The target is an acyl carrier protein from Streptomyces, or possibly one domain of it. Proteins of this family hold growing acyl chains during fatty acid and polyketide synthesis.

Target sequence: MTSSLFPHLVSELEQAFGIDREAASPDTTIEALGLDSLALLELVARYEDEHGAELPDEAESQLGTTSTLTDICAVLERSLPQARESARTADGTPS

The binder is a 121-residue nanobody, numbered sequentially along its chain and not by an antibody scheme.

Starting design: QVQLQESGGGLVQAGGSLRLSCTYSGQSFEKVIFGWFRQAPGKERETVATIAGGRRFKQYADAVKGRFTISRDNAKDTVYLEMNSLKPEDTAVYYCASSSRTEDGQRQVNWGQGTQVTVSS

Folding the sequences together gives this model.
């Protein structure tokens, strides 16, 4: 099951960058979508603004244009606990 | 009407250091996303480092992690790239770029003219 953040990420990609939802599969990367590193930072900044929080410095080393959308969601879930509570994940993966 | 001007390039021996500067002449510097990019002869332009607007979030290419630092000075509308432990592989034209949004939400990307960095062995 894809992260609860994934639909939100796809929505941001569509709204901010005009990426078709069909192109935004979990295994695709930011660079495969034709987006550069400036676009990646904007995507993260928009997410931070929506949640009123900042990613920790450690997150910057875990994100890049070769990150898949799944990787990005995982970093966001670990780095912004508020991001997980709206999703109601079935497995509750604390381990 | 946005203008980006790079400075600070030059010739340096391997192991040396340089600091590049990029002045920005547009509006709302604090909200603008900046990046440093480089292009060596016969190669595609590649990302070196990027920095978010009003936040401190930064990204670095693997090849420069631990050696290069991107920063911004909102009082001077200037972005910096501090380059340490330079290698001949770092030889390239370095470009500053900015990304911002219009009131209509359209993304605008602007580029500087570039500054040459040459690292001799």
């Amino acid at each position: 099951m894809t992260s609860s953040l994934f639909p939100h990420l796809v929505s941001e990609l569509e709204q901010a960058f005009g990426i078709d939802r069909e192109a935004a599969s979990p295994d695709t990367t930011i660079e495969a979508l034709g987006l550069d590193s400036l676009a990646l930072l904007e995507l993260v900044a928009r997410y931070e603004d929506e949640h009123g929080a900042e990613l920790p410095d450690e997150a910057e080393s875990q994100l890049g244009t070769t990150s898949t959308l799944t990787d990005i969601c995982a970093v966001l879930e670990r780095s912004l606990p508020q991001a997980r509570e709206s999703a109601r994940t079935a497995d509750g993966t604390p381990s | 009407q946005v203008q980006l001007q790079e400075s600070g390039g030059g010739l340096v021996q391997a192991g040396g250091s340089l600091r590049l500067s990029c002045t920005y002449s547009g509006q709302s510097f604090e909200k603008v996303i900046f990046g440093w990019f480089r292009q060596a002869p016969g190669k595609e332009r590649e990302t070196v480092a990027t920095i978010a607007g009003g936040r401190r979030f930064k990204q670095y290419a693997d090849a420069v992690k631990g050696r290069f630092t991107i920063s911004r000075d909102n009082a001077k509308d200037t972005v910096y790239l501090e380059m340490n432990s330079l290698k001949p592989e770092d030889t390239a034209v370095y470009y500053c770029a900015s990304s911002s949004r219009t009131e209509d939400g359209q993304r605008q990307v602007n580029w500087g003219q570039g500054t040459q960095v040459t690292v001799s062995s």

The site centers on a target helix that presents Ser37, Leu38, Ala39, Leu41 and Glu42. Ala16 and Phe17 lie to one side and Glu60 and Leu63 to the other, so hydrophobic side chains mingle with acidic ones. All structures here are computed, and every effect on binding comes from a calculation, with nothing measured. Each mutant is built on, and compared with, the best design so far, called the working design.

## Mutant 1: positions 97 and 101

A97L/R101Y lowers predicted affinity. In the binder's CDR3, Ala97 only grazes target Leu38, while Arg101 forms a salt bridge with target Glu42 and a hydrogen bond to the Ala16 backbone. Tyrosine gives up the charge and leucine adds bulk. Either could be responsible, and the mutant has no reliable pose to tell them apart.

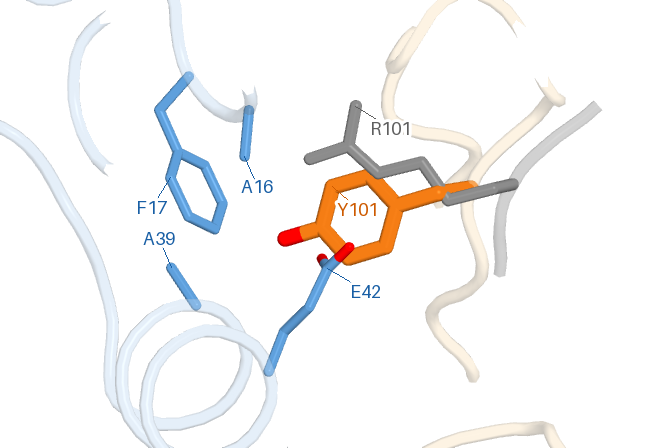
R101Y laid onto the earlier pose near target Ala16, Phe17, Ala39 and Glu42, with the old side chain gray, the new one orange and target residues blue. Throughout, dashed lines are the polar contacts of just the one model drawn; the text goes by what most predictions agree on, which may be fewer bonds.

## Mutant 2: position 54

G54R is predicted to be neutral. Neither glycine nor arginine at this CDR2 position makes a lasting contact with the target, which probably explains the indifference. Binder Arg101 picks up some packing against target Ala16, to no evident effect.

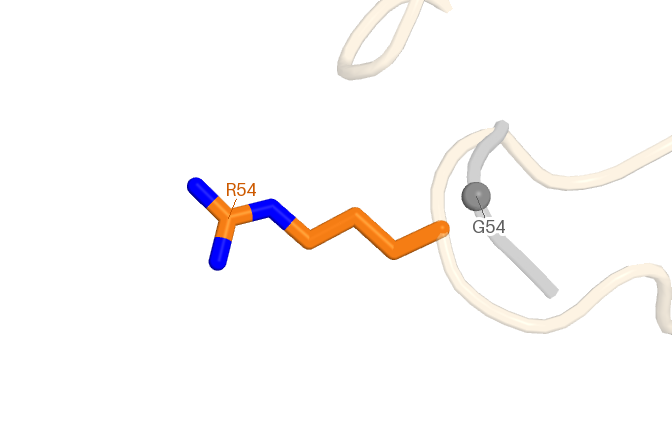
G54R, with no target residue close enough to be drawn.

## Mutant 3: position 107

With R107G, predicted affinity falls sharply. Arg107 in CDR3 rests against target Phe17 and Ala39 and pairs its charge with Asp36. Glycine can do neither, and the model no longer places the binder with confidence. The position appears to need a substantial side chain.

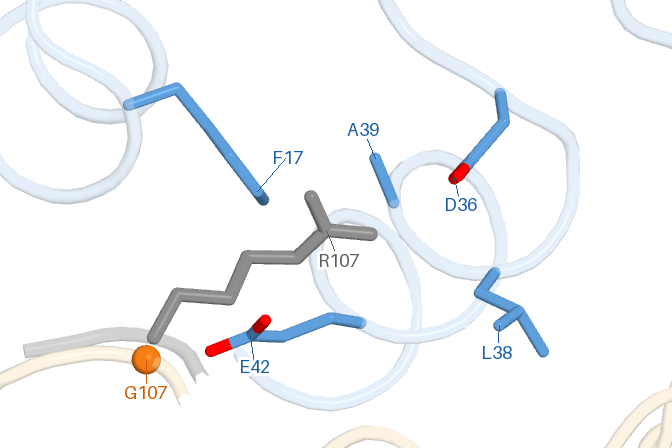
R107G laid onto the earlier pose near target Phe17, Asp36, Ala39 and Glu42.

## Mutant 4: position 99

S99I is predicted to be strongly deleterious. Ser99 in CDR3 lies against target Leu38, which might seem to invite a hydrophobic partner, yet isoleucine leaves the complex without a dependable pose. The likely reason is that a larger, branched side chain does not fit.

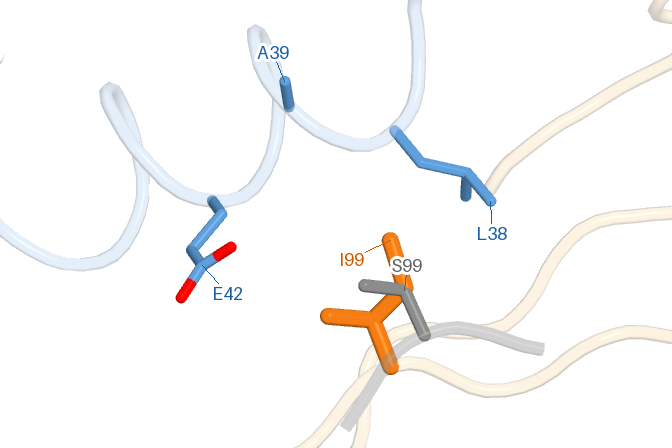
S99I beside target Leu38, Ala39 and Glu42.

## Mutant 5: positions 33 and 34

I33P/F34M is a poorer predicted binder. In CDR1, Ile33 covers target Leu38, Leu41 and Glu42, whereas Phe34 hardly reaches Leu38. No convincing pose emerges, and the loss cannot be assigned to either mutation alone.

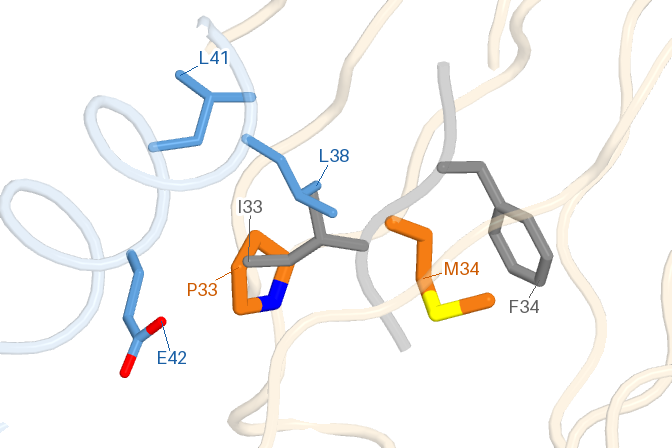
I33P/F34M near target Leu38, Leu41 and Glu42.

## Mutant 6: positions 34 and 50

F34L/T50D improves predicted binding. Binder Leu34 stays as marginal to the interface as the phenylalanine was. Asp50 in CDR2 keeps threonine's packing against target Ser37, Leu38 and Leu41 and adds a hydrogen bond to Ser37, although binder Gln59 loses its bonds to the backbone of target Glu60 and Leu63. The new bond may help, but neither mutation is tested alone. Both enter the working design.

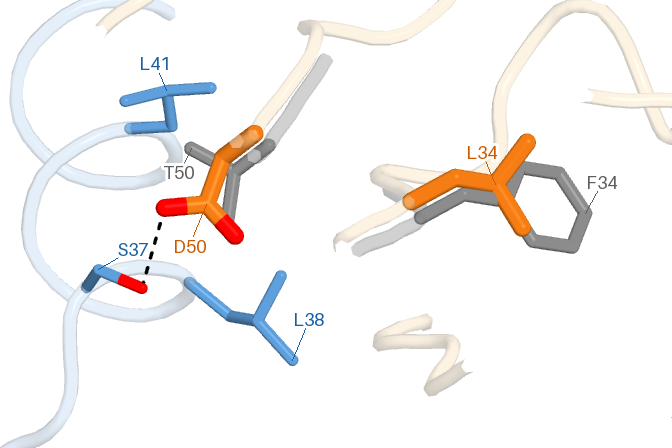
F34L/T50D near target Ser37, Leu38 and Leu41.

## Mutant 7: position 107

Predicted affinity rises with R107Y. In the working design, Arg107 forms salt bridges with target Asp36 and Glu42. Tyrosine surrenders both, but packs against target Phe17, Ala39 and Glu42, hydrogen-bonds to the Ala39 backbone, and makes a backbone-to-backbone bond with Ala16.

Neighboring contacts shift too. Binder Ser99 trades packing on target Leu38 for a hydrogen bond to Glu42, and binder Arg101 lets go of target Ala16. A well-fitted ring with a polar tip seems to be worth more here than charge pairing. R107Y is carried forward.

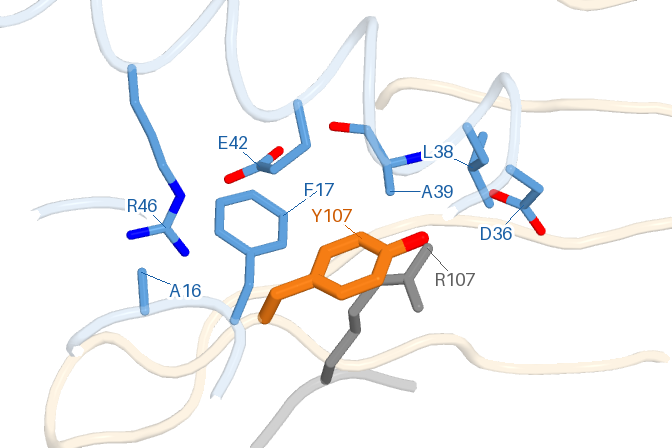
R107Y among target Ala16, Phe17, Asp36, Ala39 and Glu42.

## Mutant 8: position 54

G54R, tried on the updated working design, leaves predicted binding unchanged. This time the arginine reaches target Asp49 and forms a salt bridge where glycine made no steady contact. Such a pair at the rim probably gains little, since water already solvates both charges well. The working design keeps Gly54.

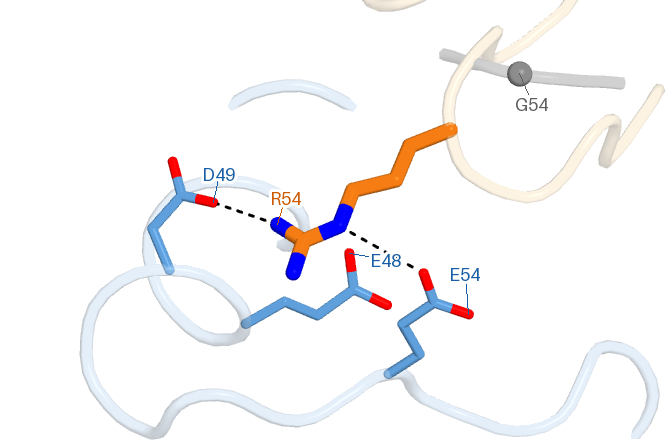
G54R near target Glu48, Asp49 and Glu54.

## Mutant 9: positions 57 and 99

F57L/S99P scores below the working design. Phe57 in CDR2 spans target Leu41, Glu60 and Ser61, and leucine keeps the first two while exchanging Ser61 for Val44. Binder Pro99 contacts target Leu38 but cannot make serine's hydrogen bond to Glu42. Despite a few gains elsewhere, losing the ring, the hydroxyl or both may account for the drop.

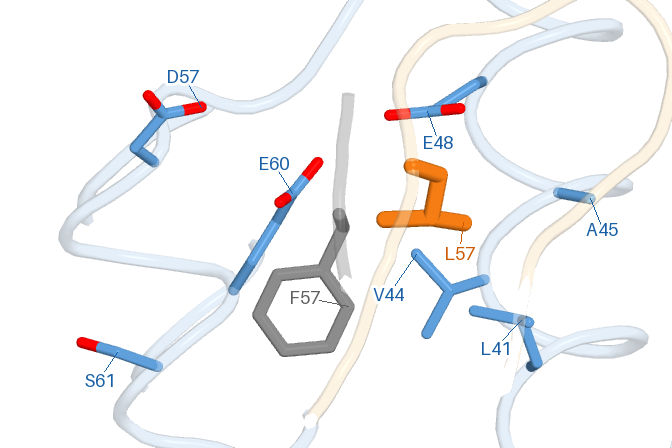
F57L near target Leu41, Val44, Glu60 and Ser61.

## Mutant 10: positions 105 and 107

G105H/Y107D greatly reduces predicted binding. The backbone of binder Gly105 hydrogen-bonds to target Arg46, in a CDR3 conformation that histidine might disturb. Aspartate at 107 removes the ring from target Phe17 and Ala39 and brings a negative charge near Glu42. Both are plausible causes, but the pose is too uncertain to show either.

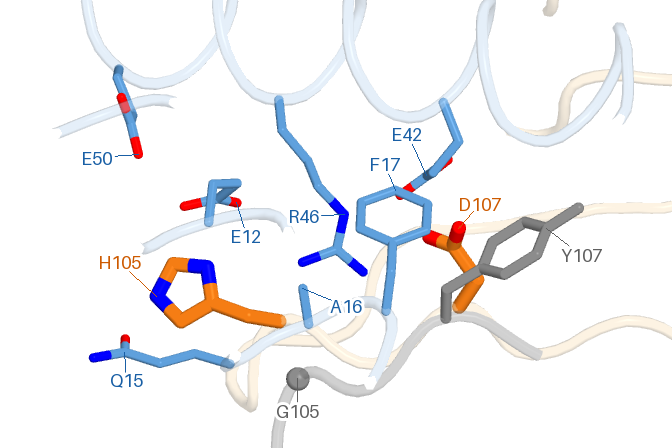
G105H/Y107D laid onto the earlier pose near target Ala16, Phe17, Glu42 and Arg46.

## Mutant 11: position 107

Y107W is a much poorer predicted binder. Tryptophan is aromatic too, but it is wider and lacks the hydroxyl that suits tyrosine to bonding with the target's Ala39 backbone. The binder finds no settled pose, suggesting that shape and hydrogen-bond geometry matter beyond aromatic character.

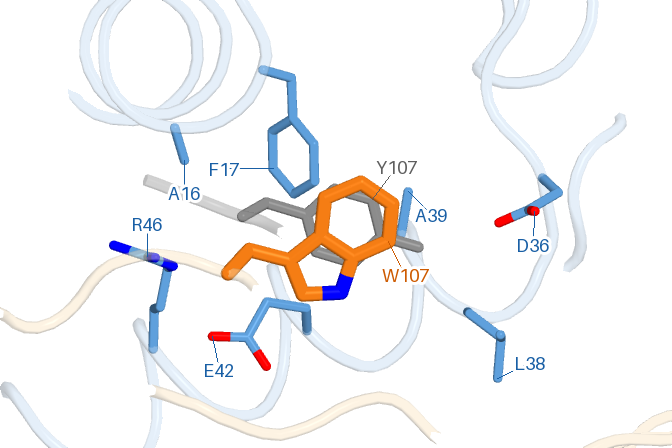
Y107W among target Ala16, Phe17, Ala39 and Glu42.

## Mutant 12: positions 34 and 50

Predicted affinity falls steeply with L34R/D50E. Binder Asp50 hydrogen-bonds to target Ser37 and lies against Leu41, and glutamate's extra carbon may overshoot that space. Binder Leu34 scarcely meets the target, but this position usually points into the nanobody core, where arginine would be costly. Without a trustworthy pose, both explanations remain open.

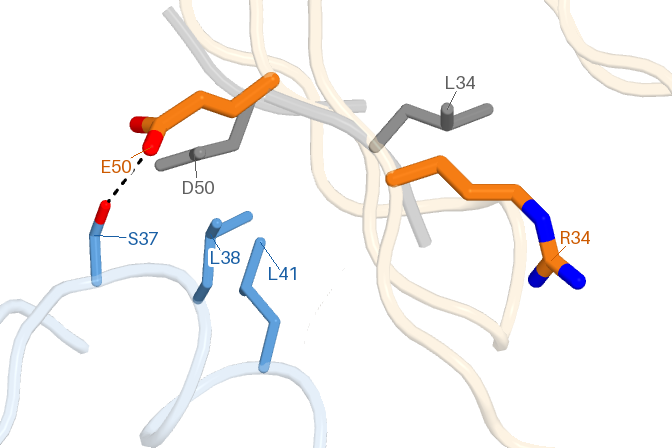
L34R/D50E near target Ser37, Leu38 and Leu41.

## Mutant 13: positions 33 and 59

I33L/Q59M scores level with the working design. Binder Leu33 retains contact with target Leu41 and Glu42 but leaves Leu38. Binder Met59 only brushes target Ser37, Leu40, Leu41 and Leu63, where glutamine brushed Ser37, and binder Arg55 gains a salt bridge with target Glu48. These shifts appear to be minor or to cancel, and neither mutation is kept.

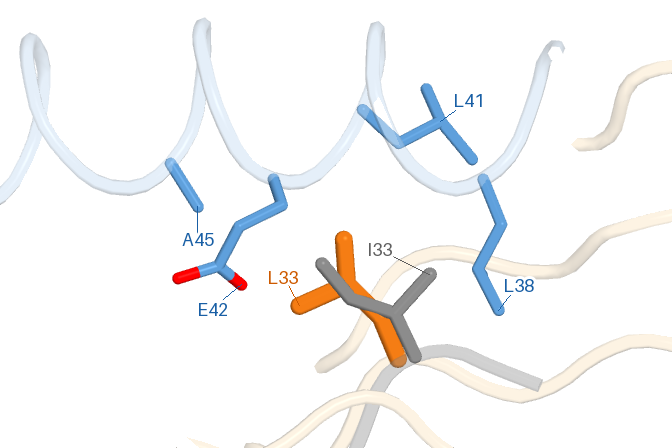
I33L near target Leu38, Leu41, Glu42 and Ala45.

## Mutant 14: position 97

A97Y is predicted to be highly deleterious. Binder Ala97, at the base of CDR3, makes only slight contact with target Leu38, but that need not mean there is room to grow. Tyrosine yields no credible pose. Together with the earlier mutant containing A97L, this suggests that bulk here crowds the interface or the nanobody itself.

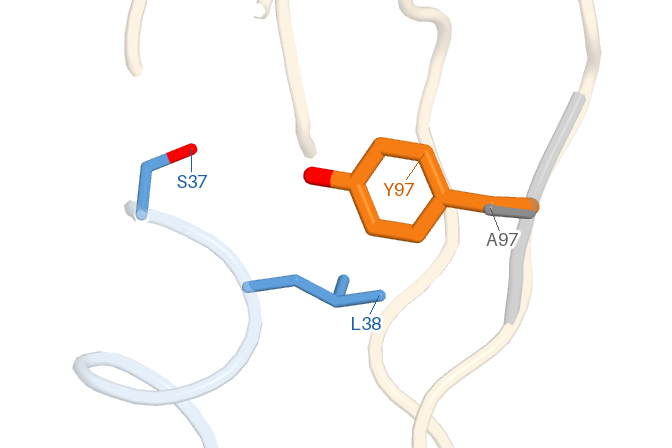
A97Y laid onto the earlier pose near target Ser37 and Leu38.

## Mutant 15: positions 56 and 99

R56M/S99R scores far below the working design. Methionine removes the salt bridge from Arg56 in CDR2 to target Glu54. Arginine at 99 could in principle pair with target Glu42, but it is much longer than the serine that bonds there. The pose becomes unreliable, which fits the crowding inferred from S99I, though R56M may contribute.

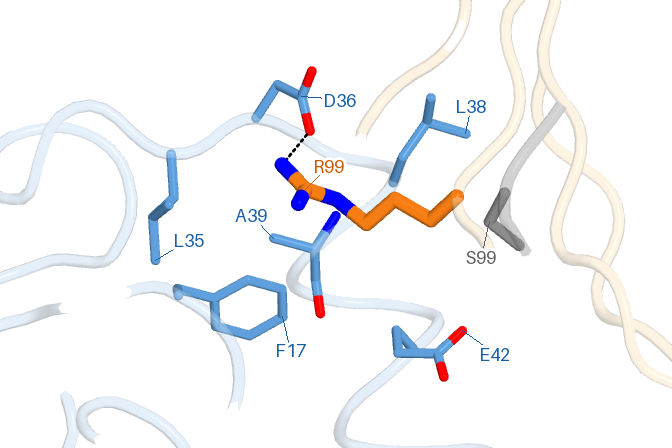
S99R near target Phe17, Asp36, Leu38 and Glu42.

## Mutant 16: position 57

F57Y makes no appreciable difference to predicted affinity. The ring still lies against target Leu41, Glu60 and Ser61, and now also meets Asp57. The ring probably does the work, with the hydroxyl merely tolerated. The binder keeps Phe57.

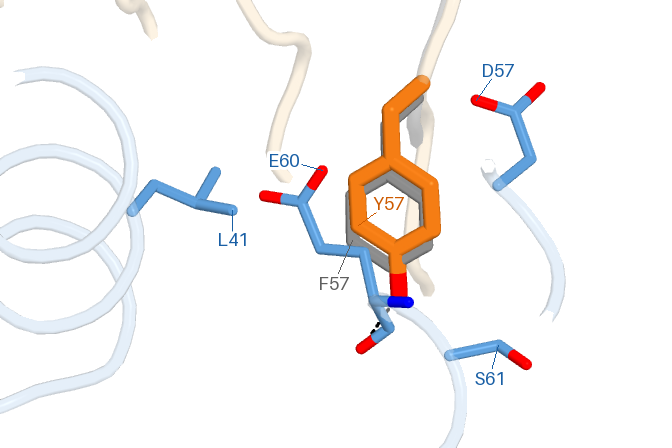
F57Y against target Leu41, Asp57, Glu60 and Ser61.

## Mutant 17: positions 33 and 50

I33P/D50T is predicted to be beneficial. Binder Pro33 touches only target Leu41, where isoleucine also reached Leu38 and Glu42. The restored Thr50 keeps the hydrogen bond to target Ser37 and packs against Leu38 in place of Leu41. Elsewhere, binder Ala52 meets target Leu41, and binder Gln59 packs against target Ser37 and regains its bond to the Leu63 backbone. Binder Thr47 loses its bond to target Ser37.

The smaller proline may let CDR2 settle closer, and threonine may suit the leucines better than a carboxylate does. I33P was also part of a poorer mutant, alongside F34M, so its effect may depend on its neighbors. Both mutations join the working design.

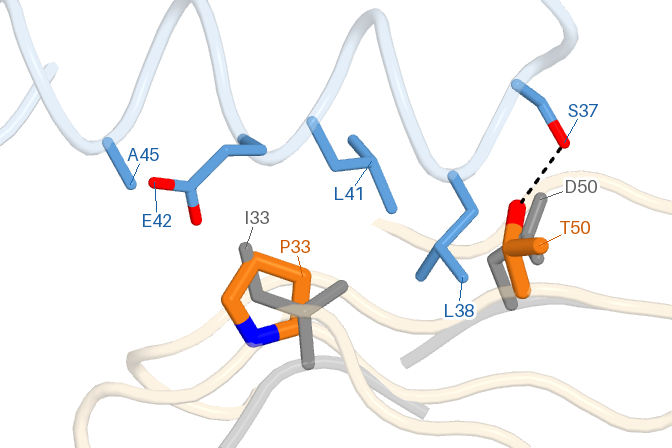
I33P/D50T near target Ser37, Leu38, Leu41 and Glu42.

## Mutant 18: positions 33 and 98

With P33W/S98V, predicted binding is severely reduced. Binder Pro33 sits against target Leu41, and Ser98 in CDR3 is only just within reach of target Leu38. Both replacements add bulk near the central helix and may overfill the interface, though no pose is firm enough to confirm this.

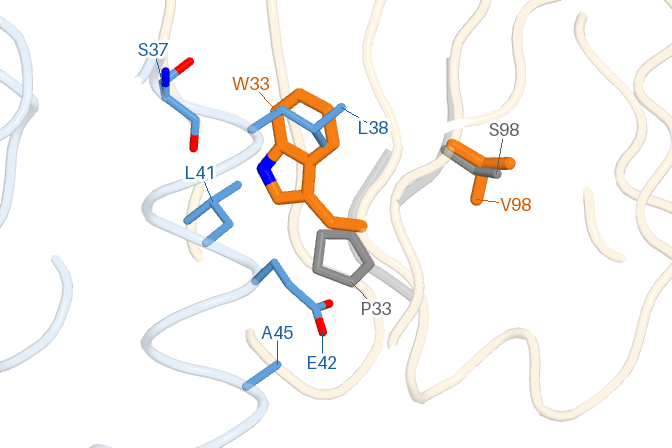
P33W/S98V laid onto the earlier pose near target Leu38, Leu41 and Glu42.

## Mutant 19: positions 57 and 99

F57Q/S99F causes a large fall in predicted affinity. Glutamine takes away the ring covering target Leu41, Glu60 and Ser61, while phenylalanine replaces the small serine that bonds to and packs against target Glu42. The binder's placement becomes uncertain. The result agrees with earlier mutants at both positions without separating their effects.

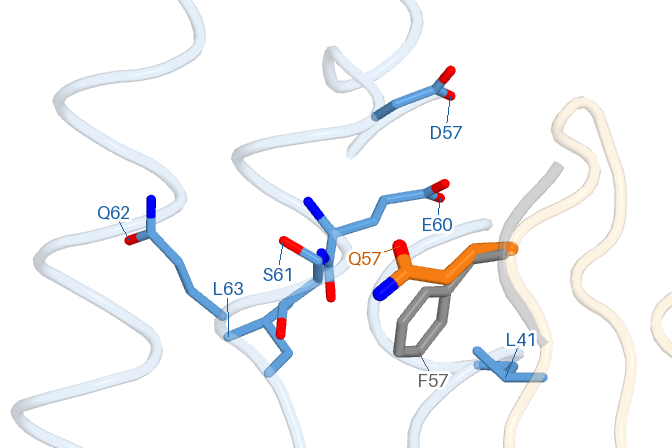
F57Q laid onto the earlier pose near target Leu41, Glu60, Ser61 and Leu63.

## What the predictions favor

The best design overall comes from mutant 17 and differs from the start by I33P/F34L/R107Y. It is a much better predicted binder than the starting design, and its modelled interface is moderately confident.

Final design: QVQLQESGGGLVQAGGSLRLSCTYSGQSFEKVPLGWFRQAPGKERETVATIAGGRRFKQYADAVKGRFTISRDNAKDTVYLEMNSLKPEDTAVYYCASSSRTEDGQYQVNWGQGTQVTVSS

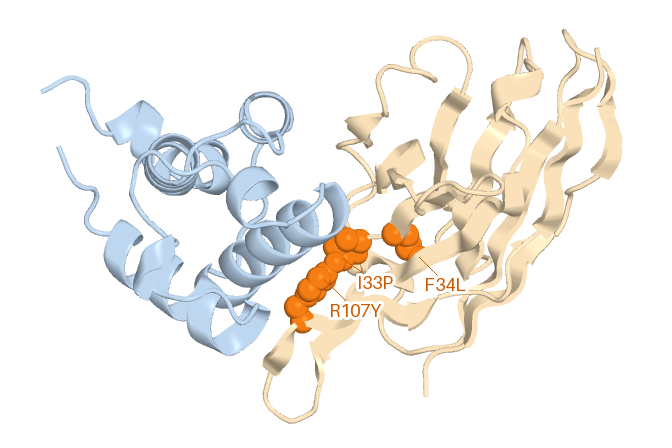
The final complex, with the target pale blue, the binder pale orange and side chains that differ from the start as orange spheres.

The predictions favor a close fit around the target's central helix. Binder Phe37, Thr50 and Val109 surround target Leu38, while binder Pro33, Ala52 and Phe57 cover target Leu41. Position 57 does well with phenylalanine or tyrosine, and position 50 with a short side chain that can hydrogen-bond to target Ser37.

The clearest preference is for tyrosine at binder position 107, lying against target Phe17, Ala39 and Glu42 and bonding to the backbone. Beside it, a small hydroxyl side chain at 99 engages target Glu42. Binder Arg101 pairs with target Glu42 and Asp49, and binder Arg56 with target Asp57, although neither arginine is tested alone.

The predictions argue against glycine or tryptophan at binder position 107 and against added bulk at 97 or 99. Paired mutations also cast doubt on aspartate at 107, tryptophan at 33, arginine at 34 and losing the ring at 57. An extra charge at the rim, as at 54, brings no predicted gain even when it forms a salt bridge.